Our target is the single-stranded DNA-binding protein from Membranihabitans.

Target sequence: MKNVRNQVQIIGRLGRDVELKTTQGDKKLANMNVAVNRYYTNAIGQKVENTDWFRVVAWGKMAENMANILHKGDEVMIQGRLATRSYEDKNKILQYVTEIVAEQFLFITSPKQVVAS

Starting minibinder sequence: MTKEEAIELIKELIELMNKKRKEELKEIFKKMKEAKEKGFKSEKEKRDLIFDLKGVLVDVAFEHIIPGVGEMAKEMFSIVFDNLDEFIEKLNQ

This is the structural model for those sequences.
Amino acid sequence: MKNVRNQVQIIGRLGRDVELKTTQGDKKLANMNVAVNRYYTNAIGQKVENTDWFRVVAWGKMAENMANILHKGDEVMIQGRLATRSYEDKNKILQYVTEIVAEQFLFITSPKQVVAS
Amino acid sequence: MTKEEAIELIKELIELMNKKRKEELKEIFKKMKEAKEKGFKSEKEKRDLIFDLKGVLVDVAFEHIIPGVGEMAKEMFSIVFDNLDEFIEKLNQ
């Protein structure tokens, strides 16, 4: 059973193709951003569509699998955990980022209808 | 944020782009310019173009940890569309 203290699930579309890198120690890292649409009714009764963008990363075999399977615009379900990391920018200022570390994914659909290239 | 602040943020993102992202943005701007002159061919074309623009700019903002991504993304397309020549000039610097 997964650690229920830190679990997230999103369903959304990849904003760009998966970026696959090899880090120090020969570990694979996949970087991607995922657009998640949210619908709500505002105070005057109008339906509004809003989009949230999330940074998603994956490591090792998961990274390779995501890079091979997923393409820009694909709809994907991501299950994983939130992780916060820090780094110093070029001005030596400590920066913090929160990202989703993918532990499982499911390809749902491709929005690409065949468009004659 | 103000429109002026959003314009400057987008210019900063363009400045930070690597060559590959700049080439992608050039193709997006070319399509936007066509649409500005001739109109969009379909609602799907417009939505795809909006998605493409947001994807590239948001990706740069995430890579460089630039705050304001959510707020910028809401108005990003209209700001770029309304000031397209200025952003094309920035991209070509």

Every structure and every gain or loss in binding that we discuss is a computational prediction, unconfirmed by measurement.

## Variant 1: H64Y

We begin with H64Y, in the binder's third helix, and predicted binding is essentially unchanged. The histidine only grazes the target's Tyr87, and the larger tyrosine ring does no more. Elsewhere, the binder's Phe51 picks up a contact with the target's Gly73, to no evident advantage. The starting design remains our parent sequence, the one we mutate and compare against.

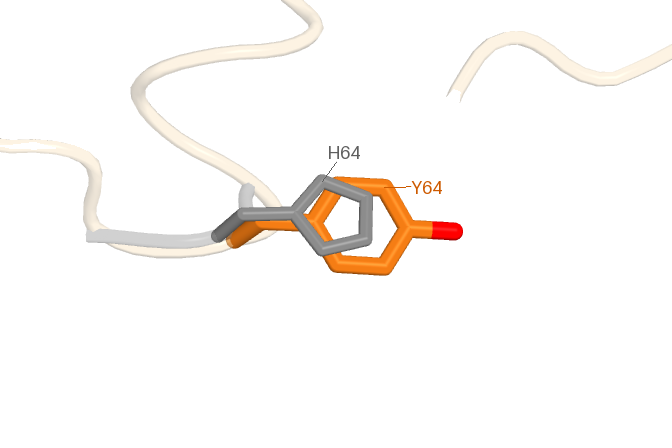
The H64Y site, with the old side chain in gray and the new one in orange; target residues, blue in these close-ups, are too distant to be drawn here. These views use one predicted model apiece and draw its polar contacts as dashes; only those that persist from model to model count as bonds in the text.

## Variant 2: E24D

Now take E24D, in the second helix. This variant is predicted to bind more tightly. Glutamate forms a salt bridge with the target's Arg16, and aspartate keeps that bridge with a side chain one methylene shorter. The binder's Val58 also comes to rest against the target's Asn33. Perhaps the shorter acid gives up less freedom in holding the arginine, or lets the neighboring helix sit more snugly. We carry E24D forward into the parent sequence.

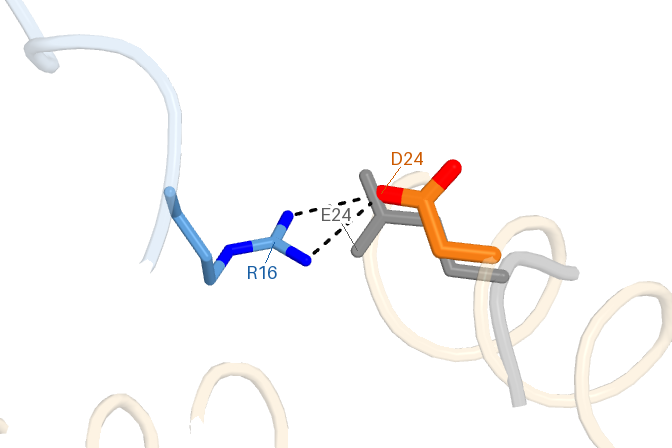
The E24D mutation beside the target's Arg16.

## Variant 3: D59N

With D59N, in the third helix, we expect a far weaker binder. In the parent sequence, Asp59 lies against the target's Arg16, forms a salt bridge with it, and hydrogen-bonds to the target's Asn33. Asparagine has nearly the same shape but no charge, so losing the salt bridge is a reasonable suspect. However, this variant cannot be placed reliably on the target, and we cannot say which contacts survive. We keep the aspartate.

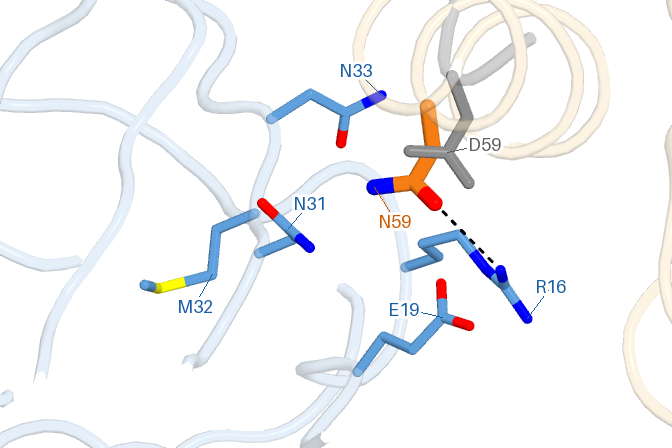
The D59N mutation, with the target's Arg16, Glu19, Asn31, Met32 and Asn33.

## Variant 4: R21Q

Back in the second helix, R21Q is superior by the score. The binder's Arg21 holds a positive charge close to the target's Arg16, which is also positive. Glutamine is polar but neutral and only brushes that arginine, so the likely benefit is relief from repulsion.

Other contacts shift too. The binder's Asp59 gains a salt bridge to the target's Arg55, which may contribute, while its Val56 and Val58 lose their packing against the target's Arg16 and Asn33, respectively. R21Q joins E24D in the parent sequence.

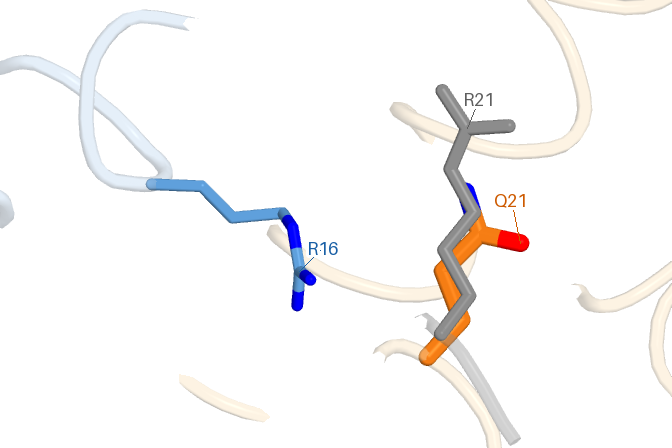
The R21Q mutation and the target's Arg16.

## Variant 5: E63Y

E63Y, in the third helix, is predicted to bind much more weakly. You might find that surprising, because the binder's Glu63 sits near the target's Glu19, another pairing of like charges. But the tyrosine makes only glancing contact with the target's Lys21 and Arg55, and the binder's Asp59 loses its salt bridge to Arg55. That loss plausibly outweighs any relief from repulsion, and an acid may suit these basic neighbors. Glu63 stays.

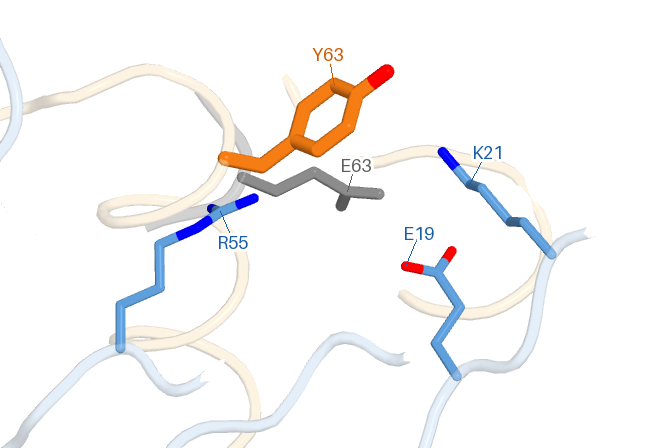
The E63Y mutation among the target's Glu19, Lys21 and Arg55.

## Variant 6: K20Y

Next comes K20Y, in the second helix, which is inferior to the parent sequence by the score. Lysine makes only marginal contact with the target's Arg16, and the same is true of tyrosine. We have traded a flexible, charged side chain for an aromatic ring without gaining any packing. The contacts do not explain the decline, and we leave this mutation behind.

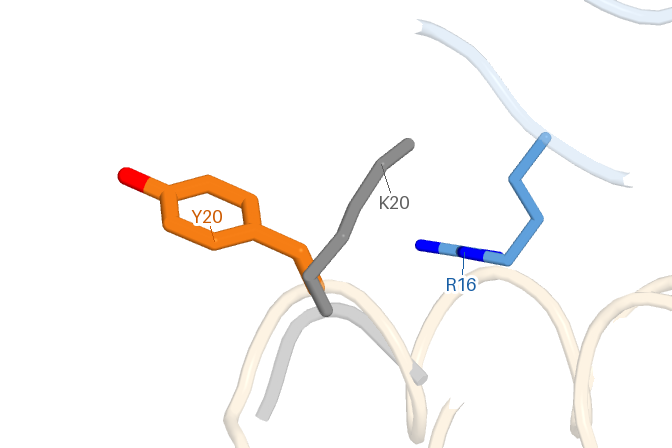
The K20Y mutation near the target's Arg16.

## Variant 7: K20L

At the same position, K20L is expected to be a much weaker binder. Leucine, like lysine, scarcely reaches the target's Arg16, and the binder's Val56 even regains its packing against that arginine. Again, the contacts give us no clear cause. Since tyrosine and leucine are both uncharged and more hydrophobic, lysine may matter through its charge or its role within the binder. We retain Lys20.

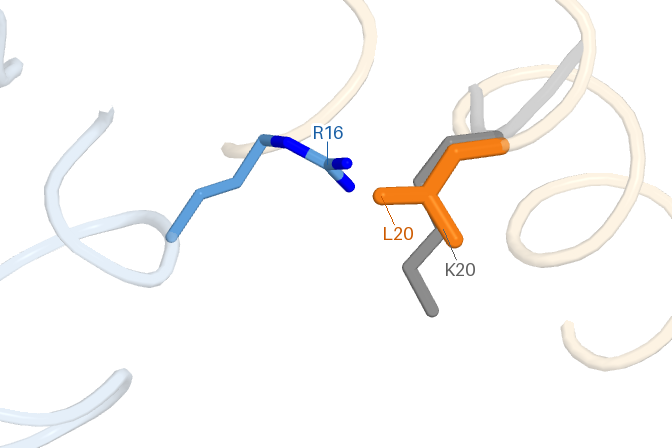
The K20L mutation near the target's Arg16.

## Variant 8: K54Q

K54Q, in the third helix, gives a variant predicted to bind more tightly. In the parent sequence, Lys54 just skims the target's Trp53. Glutamine both packs against that tryptophan and hydrogen-bonds to it. An amide suits such a partner, since tryptophan offers a broad ring along with hydrogen-bonding groups, and this closer fit probably explains the gain.

Meanwhile, the binder's Phe51 trades contact with the target's Leu14 for contact with Gly73. The parent sequence now carries E24D, R21Q and K54Q.

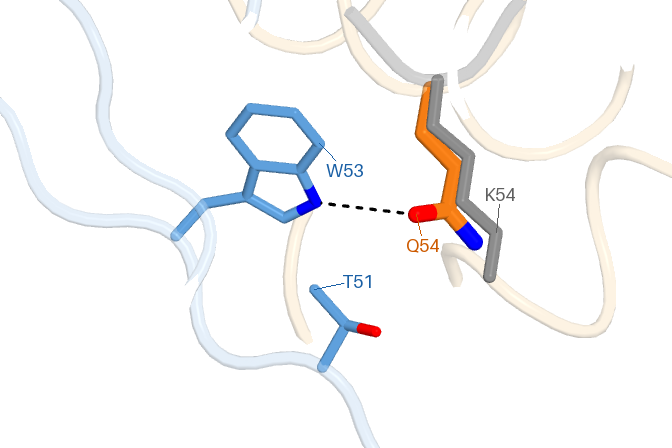
The K54Q mutation, with the target's Thr51 and Trp53.

## Variant 9: L84I

Over in the fourth helix, L84I is about level with the parent sequence by the score. Neither leucine nor isoleucine makes lasting contact with the target. Moving the branch point of a hydrophobic side chain can matter in tight packing, but here it appears to be tolerated. With nothing gained, we stay with leucine.

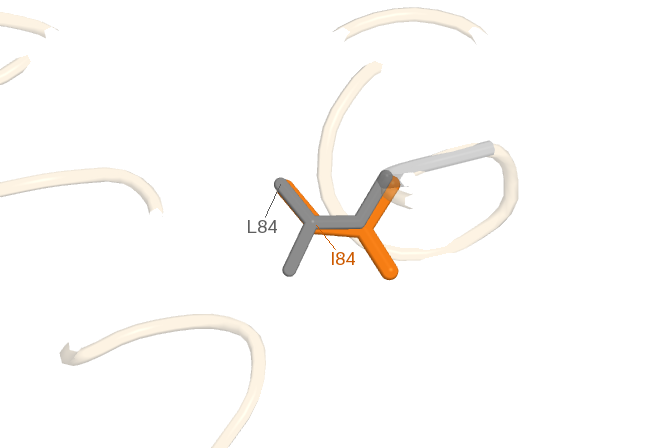
The L84I site, with no target residue near enough to be drawn.

## Variant 10: K19P

What about K19P, in the second helix? Predicted binding stays about the same. Neither residue engages the target steadily, although a contact appears elsewhere, between the binder's Lys74 and the target's Asn50. Proline lacks a backbone amide hydrogen and often disrupts helices, so we should not read this as assurance that the fold is equally stable. The mutation is not adopted.

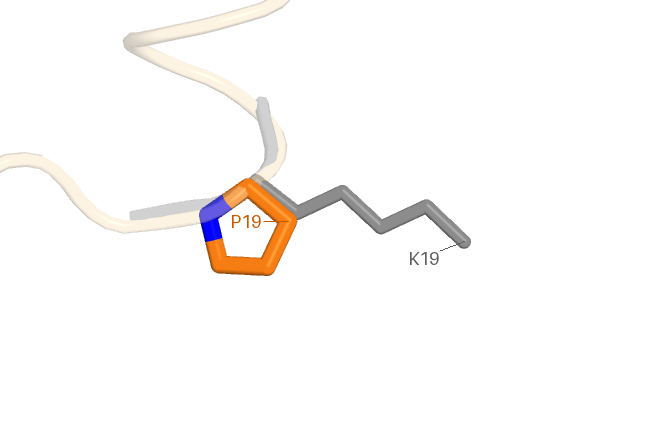
The K19P site, with no target residue within drawing range.

## Variant 11: R47K

R47K, in the third helix, makes no appreciable difference to expected binding. Arginine has no persistent partner on the target, and lysine finds none either. The positive charge is preserved and no interface contact is at stake, which fits the neutral result. The parent sequence stands.

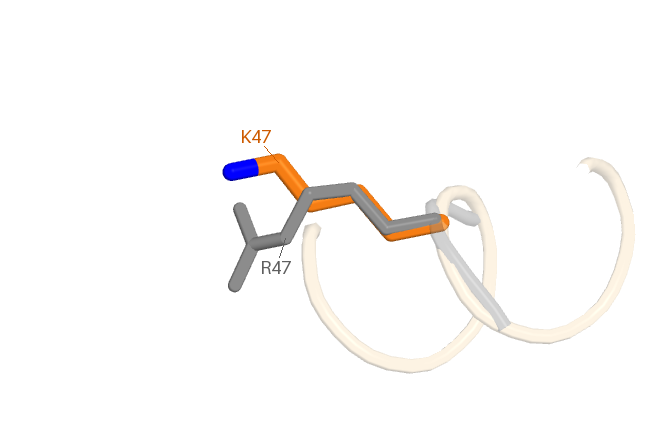
The R47K site, without any target residue close enough to show.

## Variant 12: M76H

M76H, in the fourth helix, is predicted to bind more weakly. Neither methionine nor histidine is in sustained contact with the target, yet the hydrogen bond between the binder's Gln54 and the target's Trp53 disappears. The effect may be indirect: replacing a flexible, hydrophobic chain with a polar ring could alter how the helices pack and present their side chains. We keep Met76.

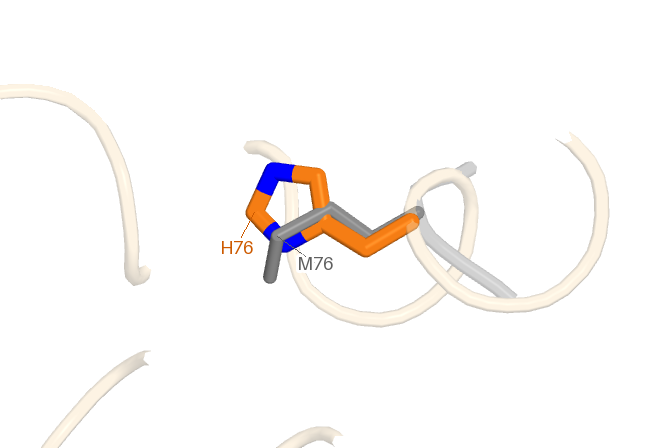
The M76H site, with no target residue near enough to appear.

## Variant 13: D52W

Returning to the third helix, we find that D52W is far inferior by the score. Asp52 forms a salt bridge with the target's Lys72, in a loop, whereas tryptophan hardly meets that lysine. The binder's Phe51 also loses its contact with the adjacent target residue, Gly73. It seems the bulky ring gives up a charge pair and unsettles its neighbor while offering little packing in return. Asp52 is retained.

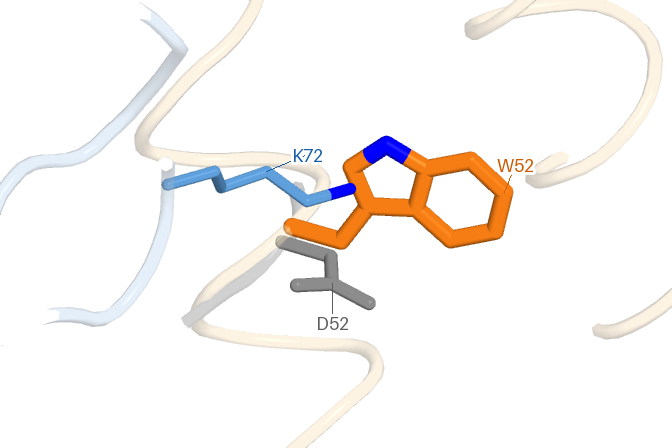
The D52W mutation beside the target's Lys72.

## Variant 14: V56W

One turn along that helix, V56W is expected to make a far weaker binder. Valine only lightly touches the target's Arg16, and tryptophan does pack against it. But look at the cost: the binder's Asp59 loses its salt bridge to Arg16, and its Gln54 loses the hydrogen bond to the target's Trp53.

The binder's Glu63 is no longer close to the target's Glu19, but that apparently cannot compensate. The large ring probably crowds the helix out of its preferred position, and we hold on to valine.

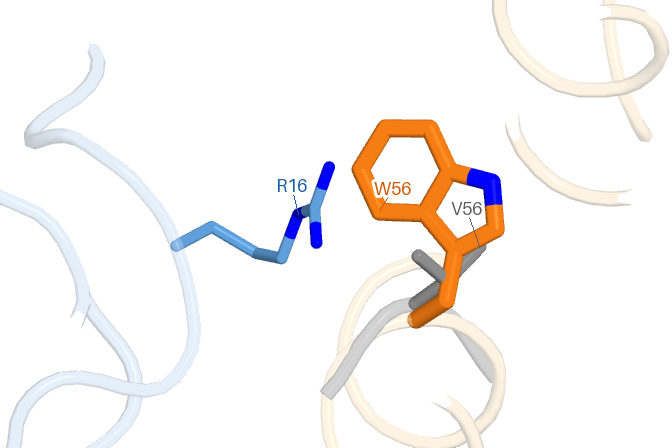
The V56W mutation and the target's Arg16.

## Variant 15: D59T

With D59T, also in the third helix, the design is predicted to bind far more weakly. Threonine preserves both the packing against the target's Arg16 and the hydrogen bond to its Asn33. What it cannot supply are the salt bridges to the target's Arg16 and Arg55. Put this beside D59N, the other neutral replacement, and the natural inference is that this position needs its negative charge. Asp59 stays in the parent sequence.

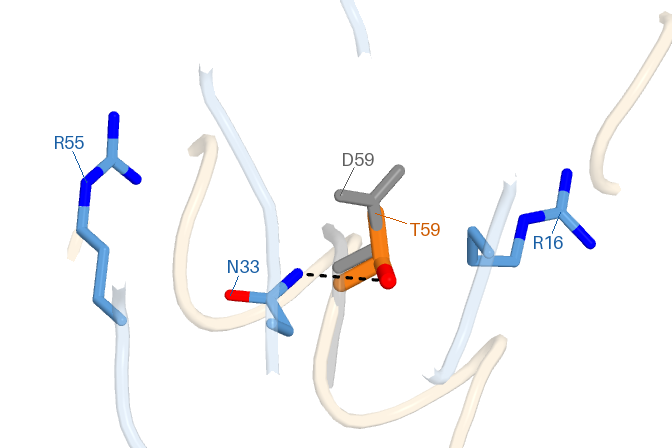
The D59T mutation, with the target's Arg16, Asn33 and Arg55.

## Variant 16: F51I

F51I, earlier in the third helix, is inferior by the score, and by a wide margin. Phenylalanine spreads across the target's Arg13, Gly15, Trp53 and Gly73, while isoleucine manages only a faint contact with Trp53. Renewed packing between the binder's Val56 and the target's Arg16 does not make up for it. Glycines leave backbone accessible to a flat ring, and a shorter, branched side chain presumably cannot cover that surface. We keep Phe51.

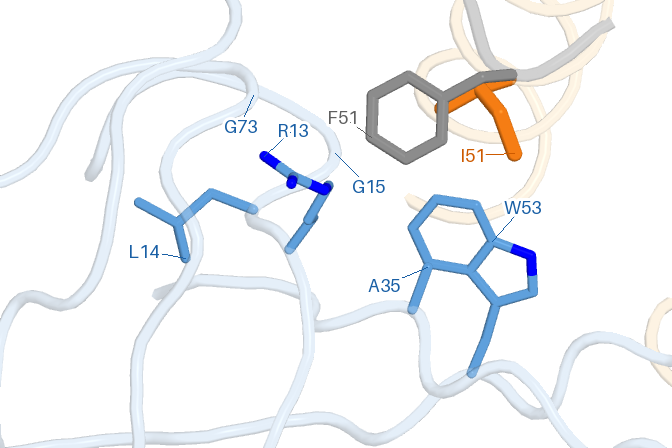
The F51I mutation among the target's Arg13, Leu14, Gly15, Ala35, Trp53 and Gly73.

## What the predictions favor

The best design overall carries R21Q, E24D and K54Q. It is predicted to bind far more tightly than the starting design, and its interface is modelled with confidence.

Final sequence: MTKEEAIELIKELIELMNKKQKEDLKEIFKKMKEAKEKGFKSEKEKRDLIFDLQGVLVDVAFEHIIPGVGEMAKEMFSIVFDNLDEFIEKLNQ

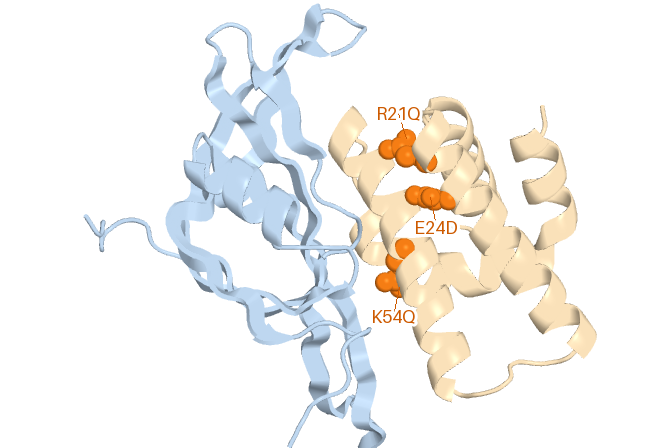
The whole final complex, with the target in pale blue, the binder in pale orange, and the side chains that differ from the start as orange spheres.

So what does this target want from a binder? First, the predictions favor close packing around its Trp53, supplied by the binder's third helix. That means an aromatic ring at position 51 and a neutral, hydrogen-bonding amide at 54. The binder's Val58 also rests on Trp53, its Phe62 covers the target's Asn33, Trp53, Phe54 and Arg55, and its loop residue Ile65 meets the target's Tyr87 and Val97. No variant changes those binder residues, so their preferences remain untested.

Second, the predictions favor acids facing the target's basic side chains. On the binder, Asp59 pairs with the target's Arg16 and Arg55, Asp52 with Lys72, and Asp24 with Arg16. Aspartate is preferred to glutamate at position 24, and neutral glutamine to arginine at nearby position 21.

Finally, they argue against neutralizing the binder's Asp59, replacing its Phe51 ring with a branched chain, or putting bulky aromatics at positions 52, 56 and 63. The binder's Lys20 and Met76 are also best kept, despite having little or no contact with the target. In these models, a new contact or the removal of a like charge is a poor trade when it costs the salt bridges and hydrogen bonds already in place.